# Side-chain swaps in a minibinder against an ACT domain-containing protein

Target, an ACT domain-containing protein from the FCB group: MSIAVHEVEYYYAVTKNKPGEAKRLLEFLSEKSVNLLAFTAFPVDDDQSQMDFFPSDPEQLKKAAEDAGISLVGPRRAFLIQGEDKIGALYDLHLKLSNEGINVHASNAVVDGTGRFGYIIWVKKDDYRKASEALKASDWRTIHTSPPGGK

Starting minibinder, 77 residues: MLKVGDYSVFVVVFPDDDDGGDLTATVFVQKDDDDEYDVYYARAKKEKEGNLDVYIFEVRLPDGVSLTVIVVFRRDD

The site was mostly exposed β-sheet. The binder's first strand paired with the target strand around Ala41, and its sixth strand ran along target residues 105 to 113. Target Phe42 and Val110 offered nonpolar surfaces, with a helix bearing Leu26 to one side. Below, residues belong to the binder unless labelled as the target's.

Every structure and binding outcome here was computed, and none was measured. Each step was compared with the working design, the best one up to that point.

## Step 1: Val9 to Thr, Val69 to Ala

Threonine in place of Val9, with alanine in place of Val69, was predicted to impair binding. Both valines had rested against target Val110. Making one polar and shrinking the other may have weakened that patch, but the complex could not be modelled reliably. The starting design stayed.

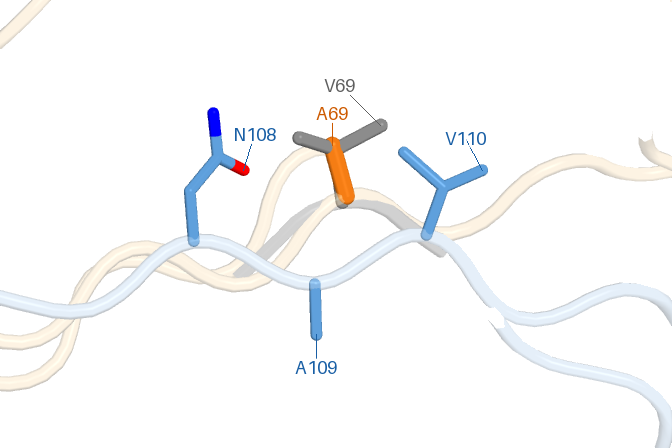
Alanine in place of Val69 near target Asn108, Ala109 and Val110, with the old side chain gray, the new one orange and target residues blue. In every panel, a dashed line is a polar contact in that particular model; the text goes by what most predictions agree on, which may be fewer bonds.

## Step 2: Val11 to Ile

Isoleucine in place of Val11 left predicted binding essentially unchanged. The larger side chain reached target Val110, while the backbone kept its hydrogen bonds to target Thr40 and Ala41. The extra packing brought no evident benefit, so valine remained.

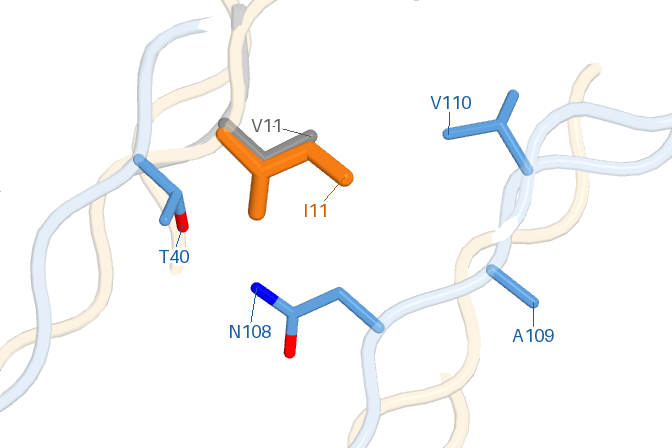
Isoleucine in place of Val11, with target Thr40, Asn108 and Val110.

## Step 3: Val11 to Ala, Phe73 to Glu

With alanine in place of Val11 and glutamate in place of Phe73, predicted binding was reduced. Val11 had paired with the target strand, and Phe73 had covered target Phe42 and Ala106. No trustworthy binding geometry emerged to show which swap mattered, and both were dropped.

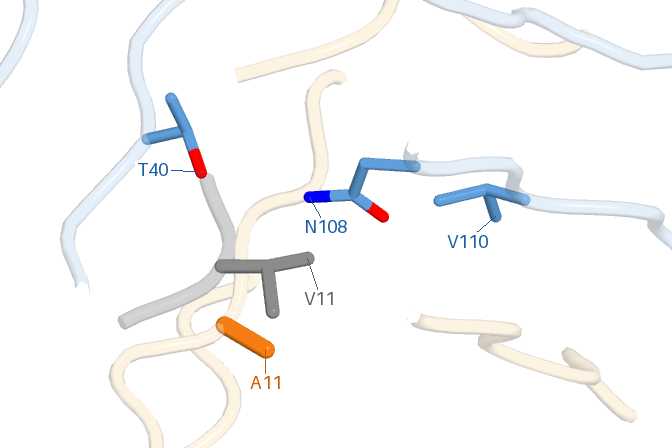
Alanine in place of Val11, with target Thr40, Asn108 and Val110.

## Step 4: Lys3 to Asn, Val69 to Asp

Asparagine in place of Lys3 and aspartate in place of Val69 made little difference to predicted binding. Position 3 only grazed the target with either residue. Asp69 still lay against target Val110, suggesting that valine was not essential there, although Val11 lost its bond to target Ala41. Neither swap was kept.

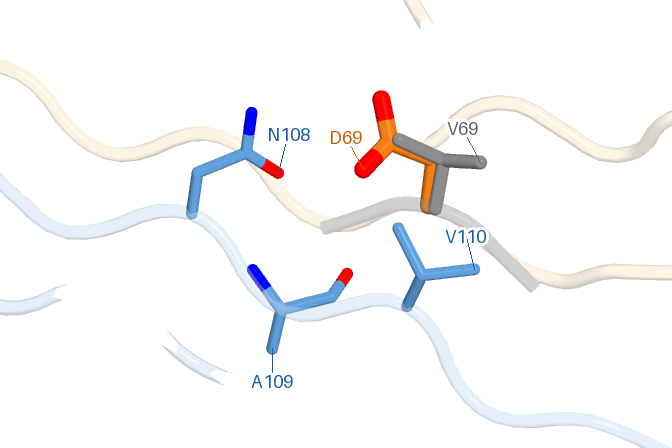
Aspartate in place of Val69, beside target Asn108, Ala109 and Val110.

## Step 5: Leu2 to Met, Val13 to Ala

Methionine in place of Leu2, with alanine in place of Val13, was predicted to improve binding. Leucine had touched target Val110 and Gly118; the longer, more flexible methionine also reached target Leu80, Tyr119 and Ile120. Ala13 kept its backbone bond to target Ala41 and traded target Pro43 for Phe42, which Val71 now met too. Fuller nonpolar packing plausibly helped, and the pair entered the working design.

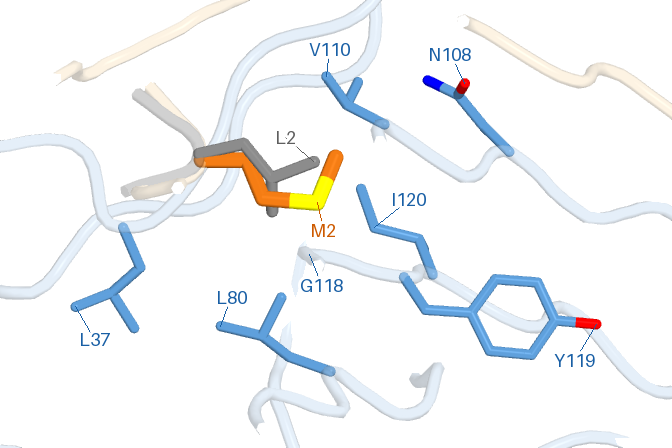
Methionine in place of Leu2, among target Leu80, Val110, Gly118, Tyr119 and Ile120.

## Step 6: Leu52 to Tyr, Phe73 to Arg

Tyrosine in place of Leu52 and arginine in place of Phe73 gave what was expected to be a stronger binder. Leu52 had made no lasting contact, whereas Tyr52 hydrogen-bonded to the backbone of target Val104. Arg73 preserved the packing on target Phe42 and Ala106 and added hydrogen bonds to target Asn108 and the Ser107 backbone. Its long hydrocarbon stem and polar tip seemed to suit this mixed surface. Either swap could have driven the gain; both were carried forward.

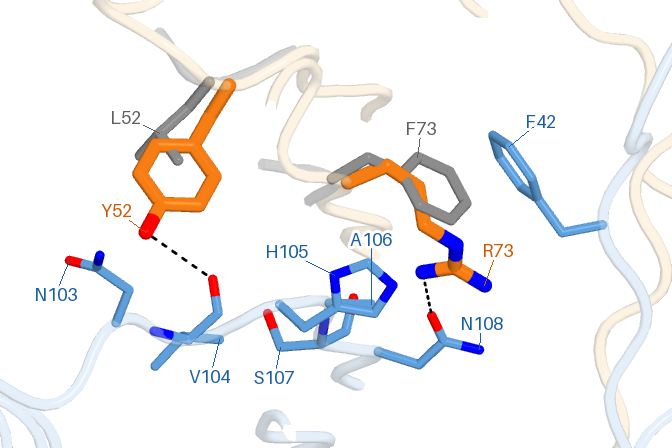
Tyrosine in place of Leu52 and arginine in place of Phe73, with target Phe42, Val104, Ala106, Ser107 and Asn108.

## Step 7: Asp34 to Glu, Val72 to Thr

Predicted binding was improved by glutamate in place of Asp34 and threonine in place of Val72. Position 34 stayed clear of the target. Threonine, shaped like valine but carrying a hydroxyl, kept the strand pairing with target Ser107 and added hydrogen bonds to that serine's side chain and backbone. That made it the likelier contributor, though it was not tested alone. Both were kept.

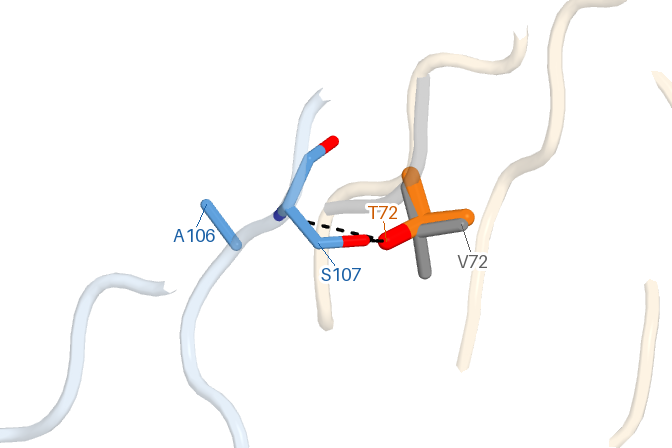
Threonine in place of Val72, beside target Ala106 and Ser107.

## Step 8: Leu67 to Glu, Arg74 to Glu

Glutamate in place of both Leu67 and Arg74 was predicted to impair binding severely. Glu67 still touched target Val110 and Asp112, but now set a negative charge beside that aspartate, probably causing repulsion. Glu74 gained a hydrogen bond to target His105 yet lost arginine's packing on target Asn103. The pair was discarded.

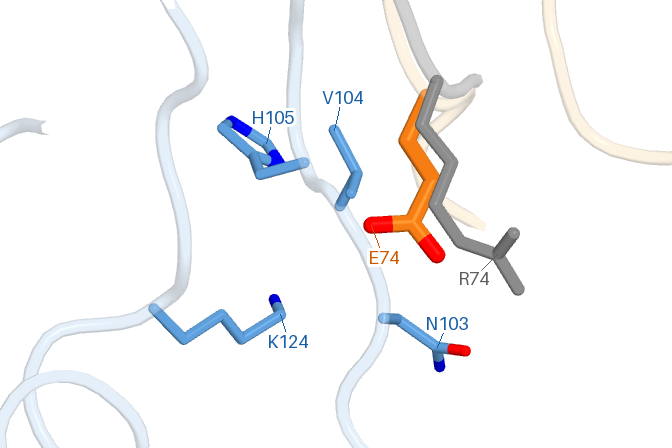
Glutamate in place of Arg74, with target Asn103, His105 and Lys124.

## Step 9: Leu23 to Glu, Val65 to Ala

The variant with glutamate in place of Leu23 and alanine in place of Val65 was expected to be a weaker binder, and was set aside. Leu23 had covered target Phe42 and Pro43, nonpolar rings that glutamate failed to engage. That loss seemed more important than Val65's glancing contact with target Asp112. Met2 also slipped off target Tyr119 and Ile120.

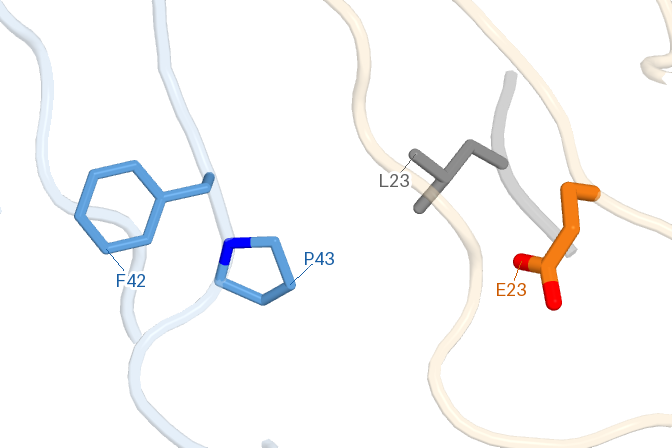
Glutamate in place of Leu23, near target Phe42 and Pro43.

## Step 10: Phe14 to Trp

Predicted binding was about the same with tryptophan in place of Phe14. Both rings lay against target Asn17 and Ser49, so the larger one apparently fitted without finding new partners. Phenylalanine stayed.

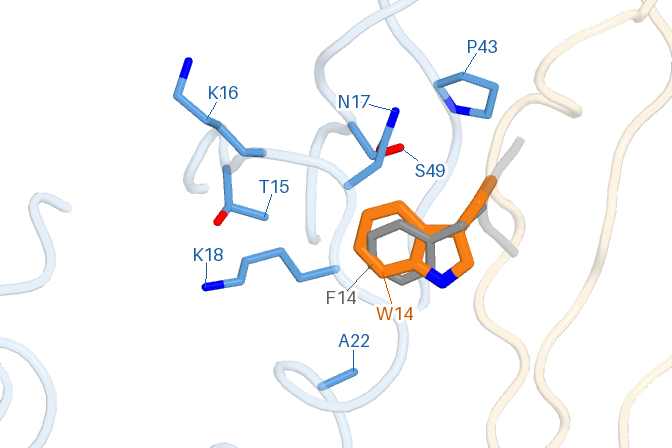
Tryptophan in place of Phe14, with target Asn17, Lys18, Pro43 and Ser49.

## Step 11: Val4 to Tyr, Arg73 to Tyr

Tyrosine in place of both Val4 and Arg73 reduced predicted binding. Valine had nestled among target Val110, Asp112, Arg116 and Phe117, while the bulkier Tyr4 held only Asp112. Tyr73 still covered target Phe42 and Ala106 but lacked arginine's hydrogen bonds to target Ser107 and Asn108. Either loss could have been responsible, and neither swap was retained.

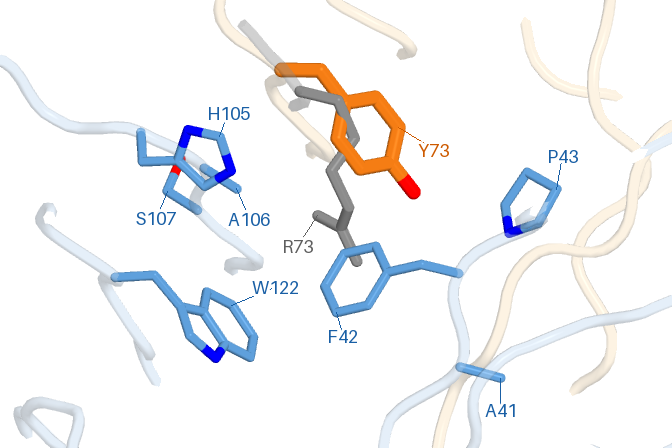
Tyrosine in place of Arg73, with target Phe42, Ala106 and Ser107.

## Step 12: Val65 to Thr, Ser66 to Lys

Threonine in place of Val65, with lysine in place of Ser66, had no clear effect on predicted binding. Thr65 brushed target Asp112 as valine had. Lys66 lost serine's backbone bond to target Gly113 and formed no salt bridge with the nearby aspartate. This end of the strand appeared tolerant, and the working design stood.

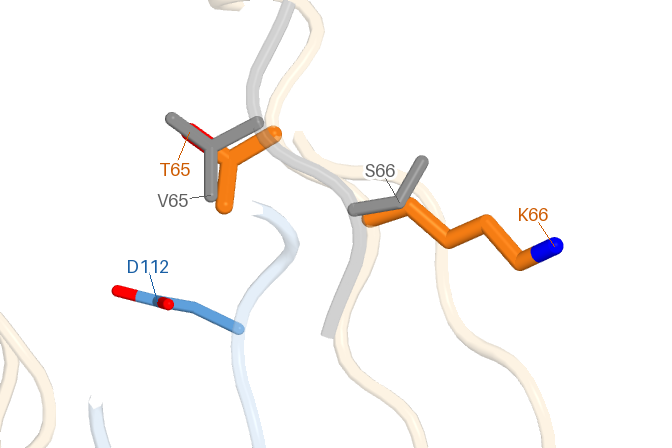
Threonine in place of Val65 and lysine in place of Ser66, near target Asp112.

## Step 13: Ala13 to Leu, Leu67 to Met

With leucine in place of Ala13 and methionine in place of Leu67, predicted binding was effectively unchanged. Leu13 kept the bond to target Ala41, adding packing on target Phe42 and a backbone hydrogen bond to target Ser49. Met67, uncharged like leucine, reproduced its contacts with target Val110 and Asp112. Neither was adopted.

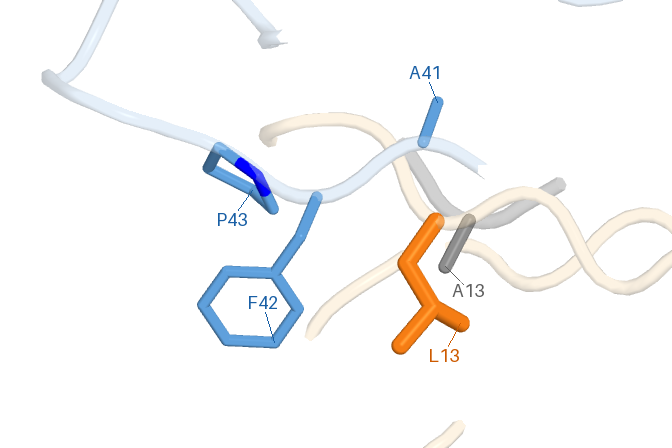
Leucine in place of Ala13, beside target Ala41, Phe42 and Pro43.

## Step 14: Gln30 to Arg

Arginine in place of Gln30 was predicted to improve binding and joined the working design. Neither residue held a persistent contact with the target, so the gain had no direct explanation. Elsewhere, Val12 gained packing on target Thr40, while Met1 and Val11 lost backbone bonds to target Leu36 and Thr40, respectively.

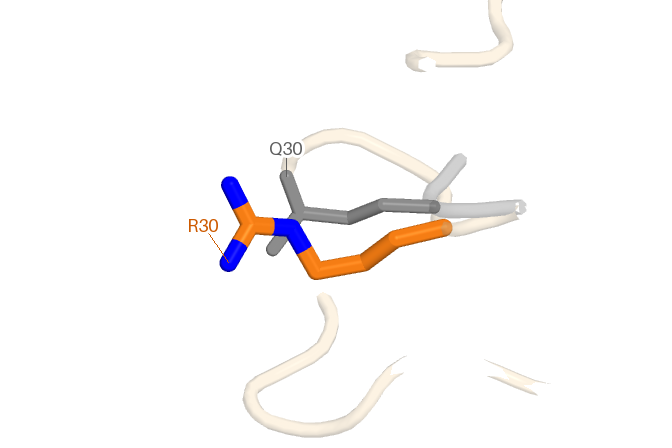
Arginine in place of Gln30, with no target residue close enough to draw.

## Step 15: Val11 to Ile

On this working design, isoleucine in place of Val11 was predicted to impair binding. Backbone bonding at position 11 shifted from target Phe39 to Thr40 and Ala41. Met2 lost target Leu80, Phe10 lost target Leu36, and Val12 lost target Thr40. The swap had been neutral in step 2, so its cost seemed to depend on the surrounding design. Valine stayed.

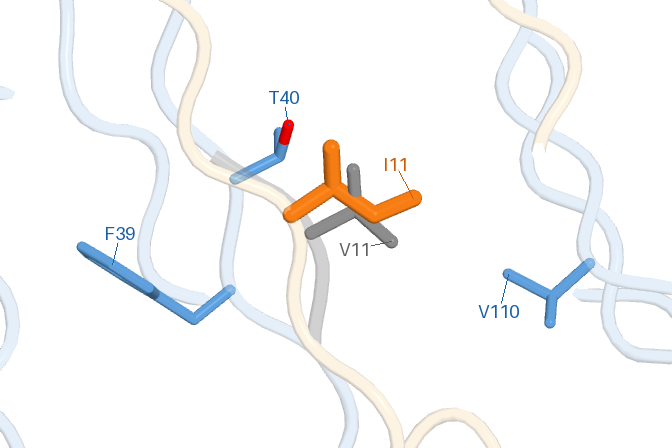
Isoleucine in place of Val11, with target Phe39, Thr40 and Val110.

## Step 16: Arg74 to Leu

Predicted binding fell with leucine in place of Arg74. Leucine kept the backbone pairing and packing with target His105 but, like glutamate earlier, missed target Asn103. Met2, Val12 and Phe14 also shed contacts. Arginine's reach or charge probably mattered, and it was retained.

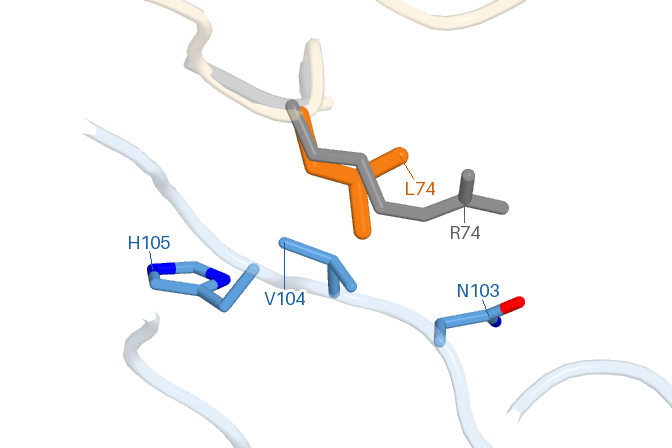
Leucine in place of Arg74, with target Asn103, Val104 and His105.

## Step 17: Phe10 to Tyr

Tyrosine in place of Phe10 was expected to make a weaker binder. The ring still met target Leu26, Ala38 and Phe39 but lost target Leu36. A hydroxyl is costly to bury without a partner, which may explain a poorer fit in this greasy patch. The swap was dropped.

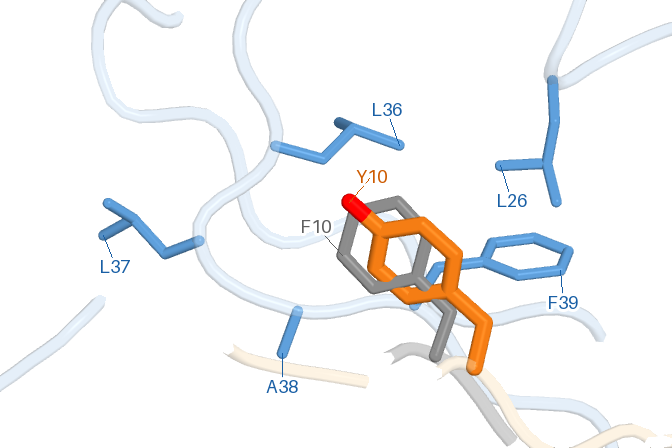
Tyrosine in place of Phe10, among target Leu26, Leu36, Ala38 and Phe39.

## Step 18: Phe10 to Tyr, Arg74 to Glu

Combining tyrosine in place of Phe10 with glutamate in place of Arg74 reduced predicted binding. Tyr10 lost target Leu36 and Ala38, and Glu74 held target His105 but not Asn103. New backbone bonds from Met1 and Val11 apparently did not compensate, so the working design stood.

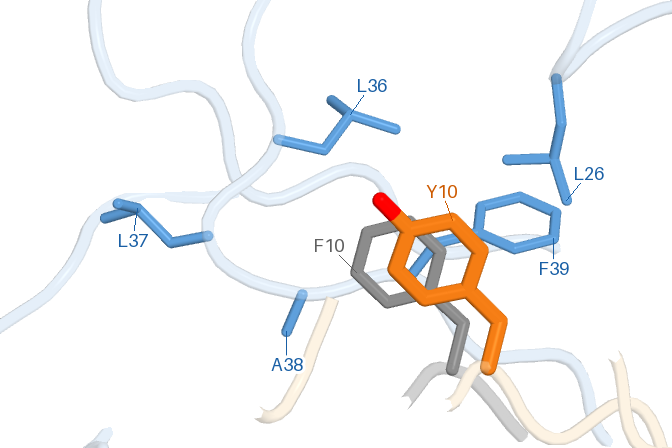
Tyrosine in place of Phe10, with target Leu26, Leu36, Ala38 and Phe39.

## Step 19: Val11 to Ile, Arg74 to Glu

Isoleucine in place of Val11, with glutamate in place of Arg74, was predicted to impair binding and was not kept. Ile11 lost the bond to target Phe39 and only skimmed the surface. Glu74 hydrogen-bonded to target His105 but again missed Asn103. Neither this Glu74 pairing nor the previous one fared as badly as step 8, hinting that Glu67 had added to that loss.

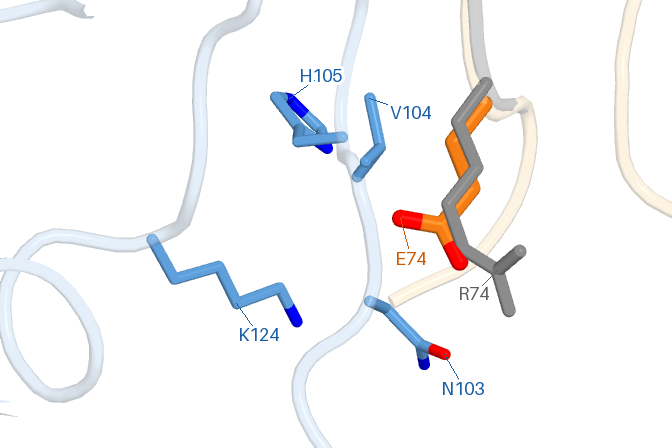
Glutamate in place of Arg74, near target Asn103, His105 and Lys124.

## The final design and what the target wants

The best design was the one from step 14, carrying Met2, Ala13, Arg30, Glu34, Tyr52, Thr72 and Arg73. It was expected to be a far stronger binder than the start, and its interface was modelled with confidence.

Final sequence: MMKVGDYSVFVVAFPDDDDGGDLTATVFVRKDDEDEYDVYYARAKKEKEGNYDVYIFEVRLPDGVSLTVIVTRRRDD

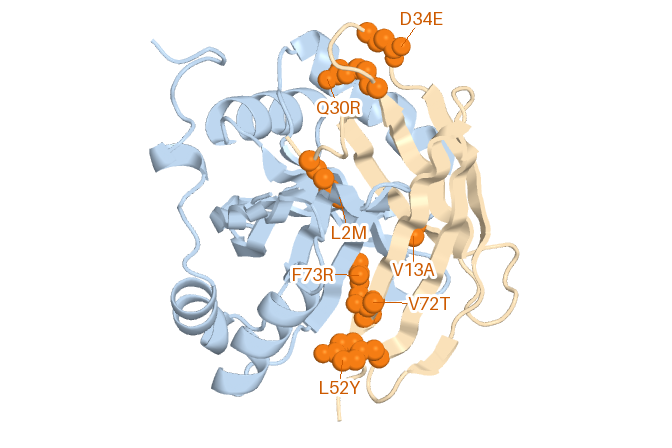
The final complex, with the target pale blue, the binder pale orange and side chains that differ from the start as orange spheres.

The predictions favored two paired strands, with binder positions 11 and 13 bonded to target Phe39 and Ala41, and positions 68 to 74 running along target Val111 to His105. Nonpolar side chains accompanied them: methionine at 2 reaching target Leu80 and Ile120, compact valines at 4 and 9 on target Val110, phenylalanine at 10 by target Leu26 and Leu36, and leucine at 23 over target Phe42 and Pro43.

Around target residues 103 to 108, they favored polar groups able to reach a partner: tyrosine at 52, threonine at 72, and arginines at 73 and 74. Several of these preferences came from paired swaps and remained inferences, while the benefit of Arg30 was unexplained.

The predictions argued against a hydroxyl on the ring at 10, a shorter side chain at 74 and, in the later design, isoleucine at 11. Less certainly, they disfavored bulk at 4, glutamate at 23, and a negative charge at 67 beside target Asp112.